Researcher: The target is bacterial ribose 5-phosphate isomerase B: MGFKKISLGSDHAGFQMKQALLDYFKAKGVAVVDVGTDSADSCDYPEYAEKAARMVPDGSVDACVLVCGSGVGMSMAANKVAGVRAFVCSEPVSARMSRLHNDCNCICLGGRMIGLEMAKAILDAWLDTDFEGGRHQRRVEQLDAIIQRNFIQ

The starting minibinder is: SEEERRLILRFKYVDTLFRRADKAFEDGDAEAYIRLKREALEALEAIGYPALDEFPRENREELEEAERQ

In silico complex, binder last:
């Protein structure tokens, strides 16, 4: 139920948490496409955010998980990909609400802001919660339409 | 809501305890690690948040492993 395959990315600041989350997802039976980074060496987060996030609307994965220092930059980059609905999460209540009401398909974690156990608790809540639909559906559609309406050639 | 705000604060406290336990582990302070990890798990279990039913089991196994060492 829920997300069965996810893309996973980080920059150098999120690298250690990302590596630990590989074990977490394996234990949960969730398939992972790890897009990098591959080391703790300094790197630029937008590349990894885009790589992981684009796999959601293209159908390669069900959802995306991104880790950096604060999670903020990852979420900004991911939201530039049409069809991605990302946010930064630091506790399980918001993770659940993002699924119930906003059909969140990309969750961003700050590896310097929360511990690994809290990251796991966040993901437990996120993976276990389905979008409620109903009155929330129209607003999600409005949210998705913003990027199409504002594209400038 | 007010209940959601209270839950968020409780989770932030739990995170603080887990992070302090991690620091104690890194410092080689096994007694502090065990105490803080246990306190964190008890606080989390007291919340009783629905999606986290299996979470305490996994963490309790880790705690028991550490106690044996």
């Amino acid at each position: 139920m829920g997300f069965k395959k996810i893309s996973l990315g980080s920059d150098h600041a999120g690298f250690q948490m990302k590596q630990a989350l590989l074990d977490y997802f394996k234990a949960k039976g969730v398939a992972v496409v790890d897009v990098g980074t591959d080391s703790a060496d300094s790197c630029d987060y937008p590349e990894y955010a885009e790589k992981a996030a684009r796999m959601v609307p293209d159908g390669s994965v069900d959802a995306c998980v991104l880790v950096c220092g604060s999670g903020v930059g990852m979420s900004m980059a991911a939201n530039k990909v049409a069809g991605v609905r990302a946010f930064v999460c630091s506790e399980p209540v918001s993770a659940r609400m993002s699924r119930l009401h906003n059909d969140c398909n990309c969750i961003c974690l700050g590896g310097r802001m929360i511990g690994l156990e809290m990251a796991k608790a966040i993901l437990d809540a996120w993976l276990d919660t389905d979008f409620e639909g109903g009155r929330h559906q129209r607003r999600v559609e409005q949210l998705d339409a913003i990027i199409q309406r504002n594209f400038i050639q | 809501s007010e209940e959601e705000r209270r839950l968020i604060l409780r989770f932030k406290y739990v995170d603080t305890l887990f992070r302090r336990a991690d620091k104690a582990f890194e410092d080689g302070d096994a007694e502090a690690y065990i105490r803080l990890k246990r306190e964190a798990l008890e606080a989390l279990e007291a919340i009783g948040y629905p999606a986290l039913d299996e979470f305490p089991r996994e963490n309790r196994e880790e705690l028991e492993e550490a106690e044996r060492q």

Where do they meet?

Modeller: The binder's first helix, a loop and its third helix cover a mostly helical site, spanning target residues 90–96 and 112–129. The binder ends at residue 69, so higher numbers always belong to the target. All structures and binding effects here are computed, not measured. Each design is compared with the reference, the best so far.

Researcher: Are K12T and F18D together likely to strengthen binding?

Modeller: No, they probably weaken it greatly, and no reliable complex emerges. In the first helix, Lys12 hydrogen-bonds to Ser90 and Phe18 rests against Glu117. Threonine may be too short, while aspartate would put like charges together.

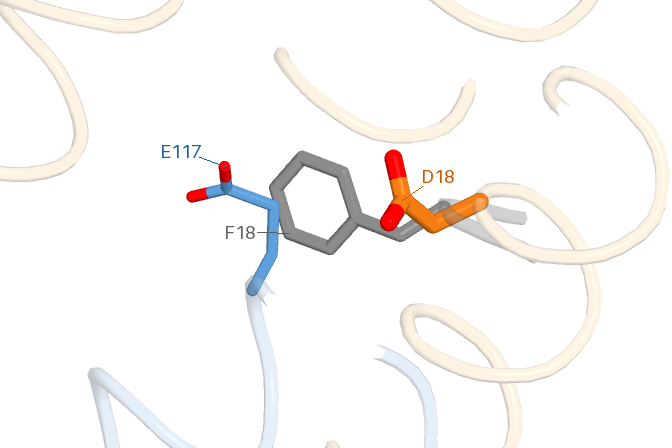
F18D near Glu117, with the old side chain gray, the new one orange and target residues blue. The close-ups each come from a single predicted structure, whose polar contacts are dashed; the text goes by what most predictions agree on, which may be fewer bonds.

Researcher: What's the predicted outcome of F55Y?

Modeller: No meaningful shift, so the reference stays. Phe55, in the third helix, lies against Glu117, Lys120 and Ala121. Tyrosine adds hydrogen bonds to Glu117, including its backbone, but loses Ala121; the changes may cancel.

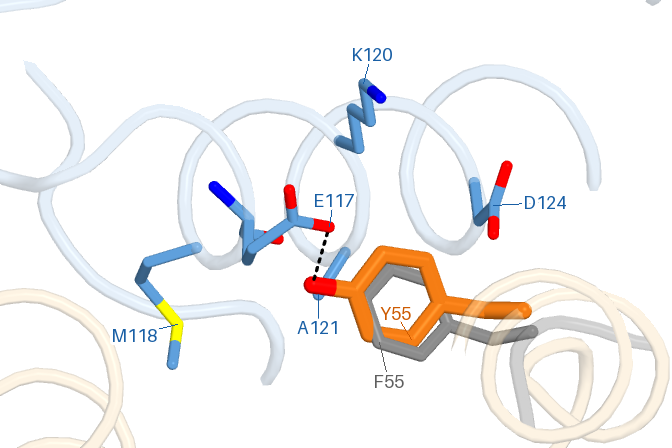
F55Y beside Glu117, Lys120 and Ala121.

Researcher: With F11L and E62R, would you expect a stronger or weaker binder?

Modeller: Much weaker, with no dependable placement. Phe11 covers the hydrophobic Pro92, Val93 and Met118, which leucine may fill less well. Arginine would remove the like-charge pairing of Glu62 with Glu117, so I suspect F11L, though neither mutation is isolated.

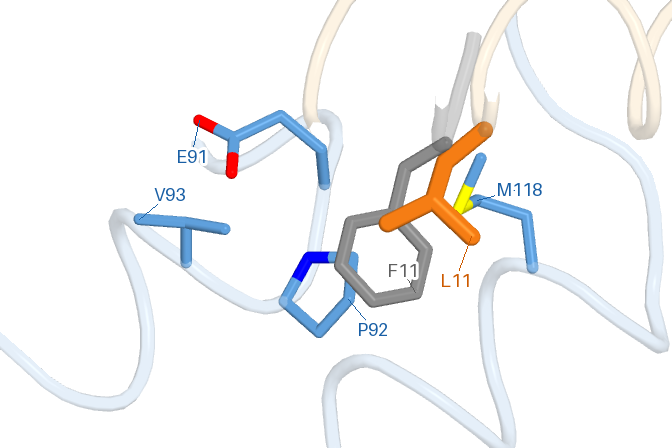
F11L beside Pro92, Val93 and Met118.

Researcher: Are R19E and E58D likely to help?

Modeller: No, predicted binding falls sharply and the pose becomes uncertain. Arg19 hydrogen-bonds to the Met113 backbone and lies along Ile114 and Gly115. Glutamate is shorter and cannot donate that bond. Glu58 has no stable contact, making R19E the likelier cause.

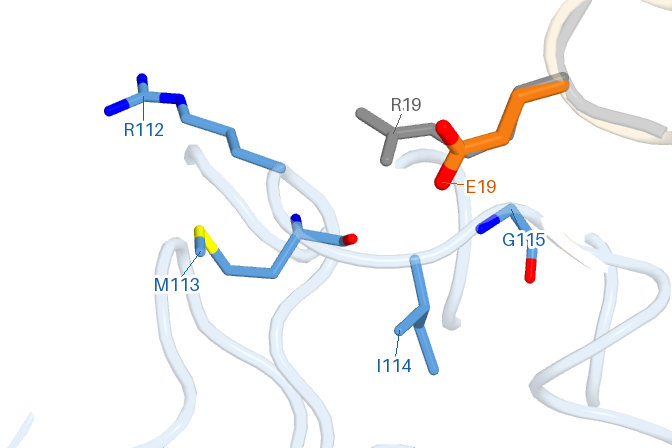
R19E laid onto the earlier pose, near Met113, Ile114 and Gly115.

Researcher: What outcome is predicted for D15Q with E54Y?

Modeller: A large reduction, without a trustworthy pose. Asp15 nestles against Ile114 and Met118 and hydrogen-bonds to the Gly115 backbone. A short carboxylate suits a backbone NH, and glutamine may overreach. Glu54 has no lasting target contact.

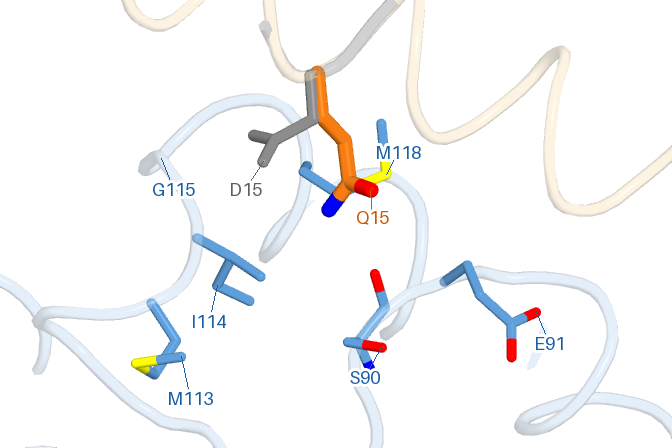
D15Q laid onto the earlier pose, near Ile114, Gly115 and Met118.

Researcher: Would K37A give a stronger or weaker binder?

Modeller: Weaker, by prediction. Lys37, in the second helix, only grazes Glu117, and alanine loses that contact. So slight a touch explains little, though the positive charge may help near this acidic residue.

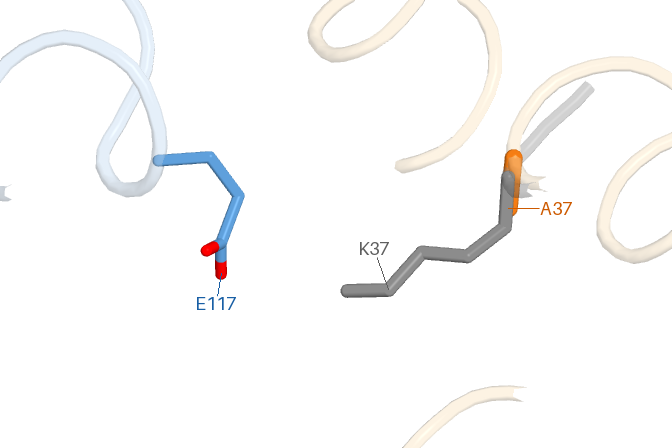
K37A near Glu117.

Researcher: Are R19Y and Y49F likely to strengthen binding?

Modeller: No, they are probably neutral, and neither is kept. Tyr19 loses the arginine's contacts, and Asp15 lets go of Ile114 and Gly115. In the loop, Phe49 meets Pro92, Val93 and Arg96 just as tyrosine does. The contacts don't explain why those losses cost so little.

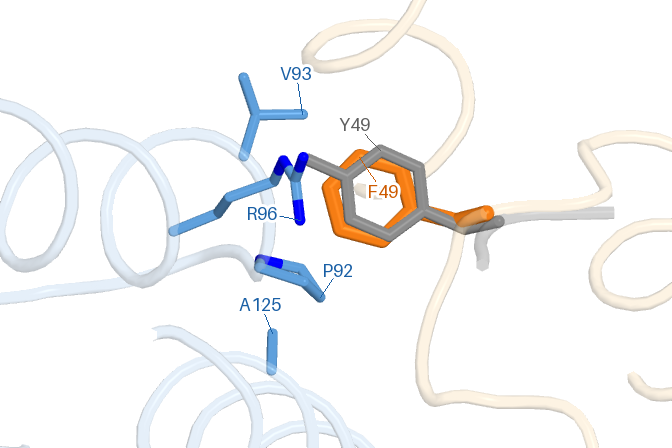
Y49F beside Pro92, Val93 and Arg96.

Researcher: What's the predicted outcome of L36Y with Y49F?

Modeller: An improvement, and this becomes the reference. Neither leucine nor tyrosine at 36, in the second helix, steadily touches the target. Phe49 keeps the same partners, while Leu52 gains contact with Pro92. The loop may settle better without the hydroxyl, but neither mutation can take sole credit.

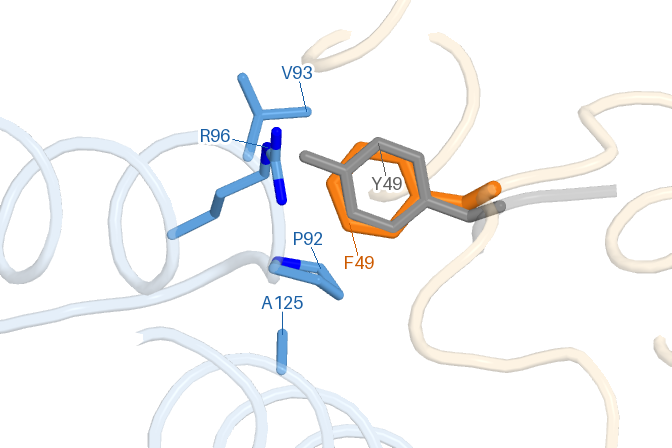
Y49F against Pro92, Val93 and Arg96.

Researcher: With I8R and F49E, would you expect stronger or weaker binding?

Modeller: Far weaker, and the binder finds no convincing position. Ile8, in the first helix, touches Glu91 and Val93, and Phe49 also covers Val93. Two charges replacing hydrophobic side chains probably spoil the packing there.

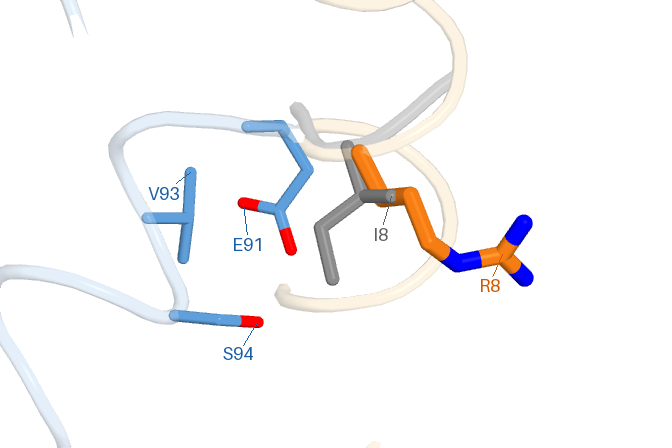
I8R laid onto the earlier pose, near Glu91 and Val93.

Researcher: Are L7M and A51E likely to improve binding?

Modeller: Yes, likely, and both enter the reference. In the loop, Glu51 keeps alanine's contacts with Ala125 and Asp128 and adds a salt bridge to Arg96. Met7 only brushes Val93, where leucine sits snugly. The salt bridge is the plausible source, although the mutations come together.

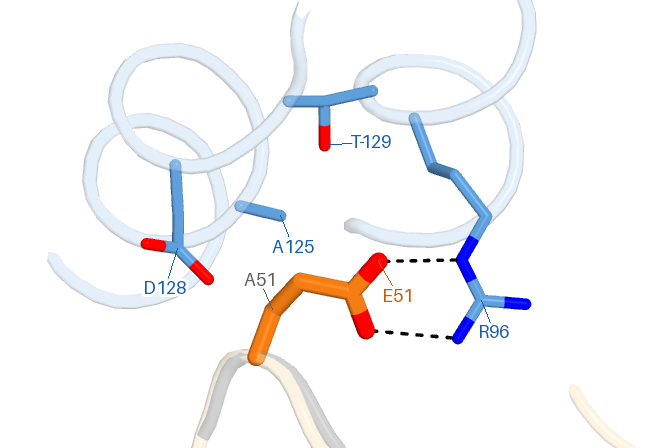
A51E beside Arg96, Ala125 and Asp128.

Researcher: What does the prediction give for F18R?

Modeller: A large reduction, with no credible pose. Arginine might seem a natural partner for Glu117, but it replaces the ring lying against that residue. I infer that the ring's shape and packing matter more than complementary charge.

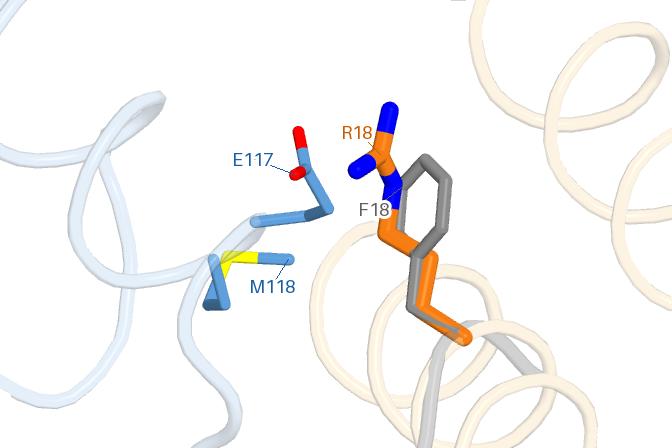
F18R laid onto the earlier pose, near Glu117 and Met118.

Researcher: Would F11K with D15A make a stronger or weaker binder?

Modeller: Much weaker, as modelled, and the placement is unreliable. Lysine brings charge to where Phe11 meets Pro92 and Val93, and alanine cannot make Asp15's bond to Gly115. Either could be responsible.

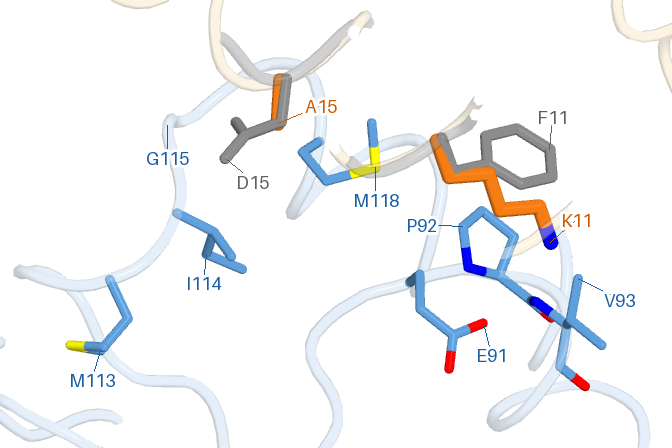
F11K and D15A laid onto the earlier pose, near Pro92, Val93, Gly115 and Met118.

Researcher: Are F18I and F49Y likely to strengthen binding?

Modeller: No, they probably weaken it severely, leaving the pose unresolved. Tyrosine at 49 sits against Pro92, Val93 and Arg96 in earlier designs, so suspicion falls more on isoleucine, a branched side chain replacing the flat ring against Glu117.

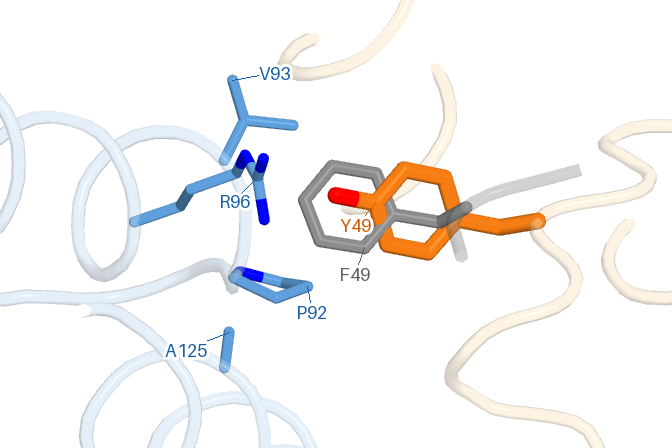
F49Y near Pro92, Val93 and Arg96.

Researcher: What's the expected outcome of I8Y with D15L?

Modeller: A steep reduction, with no well-defined complex. Tyrosine may crowd Ile8's place by Glu91 and Val93. Leucine resembles aspartate in shape but cannot hydrogen-bond to Gly115. Their effects can't be separated.

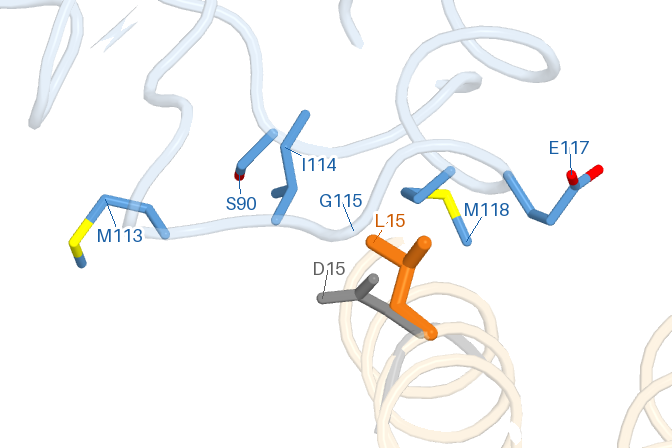
D15L laid onto the earlier pose, near Ile114, Gly115 and Met118.

Researcher: With F18I and E51R, would you call the binder stronger or weaker?

Modeller: Far weaker, by prediction. Ile18 scarcely reaches Glu117. Arg51 bridges to Asp128, giving up the Arg96 bridge and the Ala125 contact. Phe11 gains Glu91 and Phe55 gains Met118, but Val14 loses Met118, Arg19 loses Gly115 and Leu52 loses Asp124. F18I appears in both this drop and an earlier one, so I can't pin it on the charge reversal.

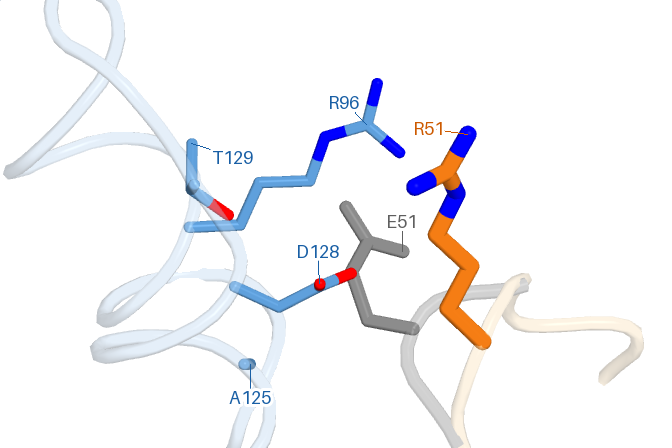
E51R beside Arg96, Ala125 and Asp128.

Researcher: Is F55L likely to strengthen binding?

Modeller: Yes, likely, and it becomes the reference. Leucine keeps Lys120 and Ala121 but leaves Glu117. Met7 now sits firmly on Val93 and Phe49 reaches Ala125, while Leu52 loses Pro92. The smaller side chain may let the binder seat more comfortably.

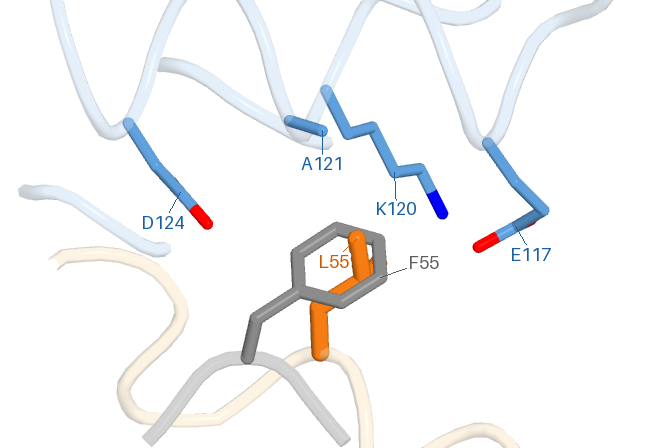
F55L beside Glu117, Lys120 and Ala121.

Researcher: Which design is best overall?

Modeller: The one carrying L7M, L36Y, Y49F, A51E and F55L, predicted to be far better than the start, with a confidently modelled interface: SEEERRMILRFKYVDTLFRRADKAFEDGDAEAYIRYKREALEALEAIGFPELDELPRENREELEEAERQ

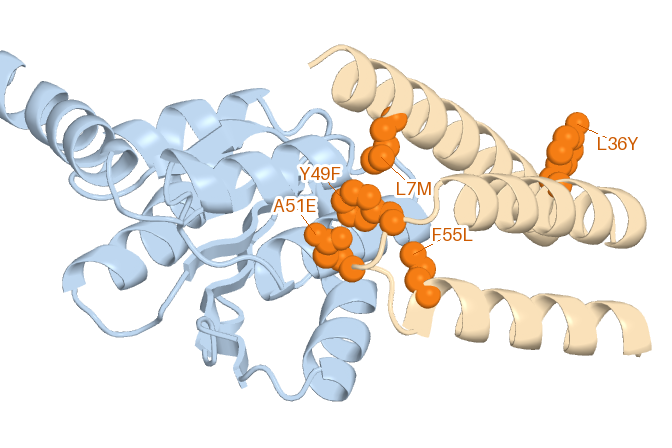
The final complex, with the target pale blue, the binder pale orange and side chains changed from the start as orange spheres.

Researcher: What does this target want from a binder?

Modeller: The predictions favor hydrophobic cover for Pro92, Val93 and Met118, supplied by Ile8, Phe11, Val14 and Phe49, and phenylalanine at 18 against Glu117. They favor Asp15 bonding to the Gly115 backbone, with Lys12 and Arg19 as further hydrogen-bond donors, although Arg19 gives way to tyrosine in a comparable design. They also favor glutamate at 51 facing Arg96, leucine at 55 against Lys120 and Ala121, and keeping Lys37.

They argue against charges at 8, 11, 18 or 49, an acid at 19, and replacing Phe11, Asp15 or Phe18. Most of that evidence comes from paired mutations; only the conclusions for 18, 37 and 55 have support from single changes.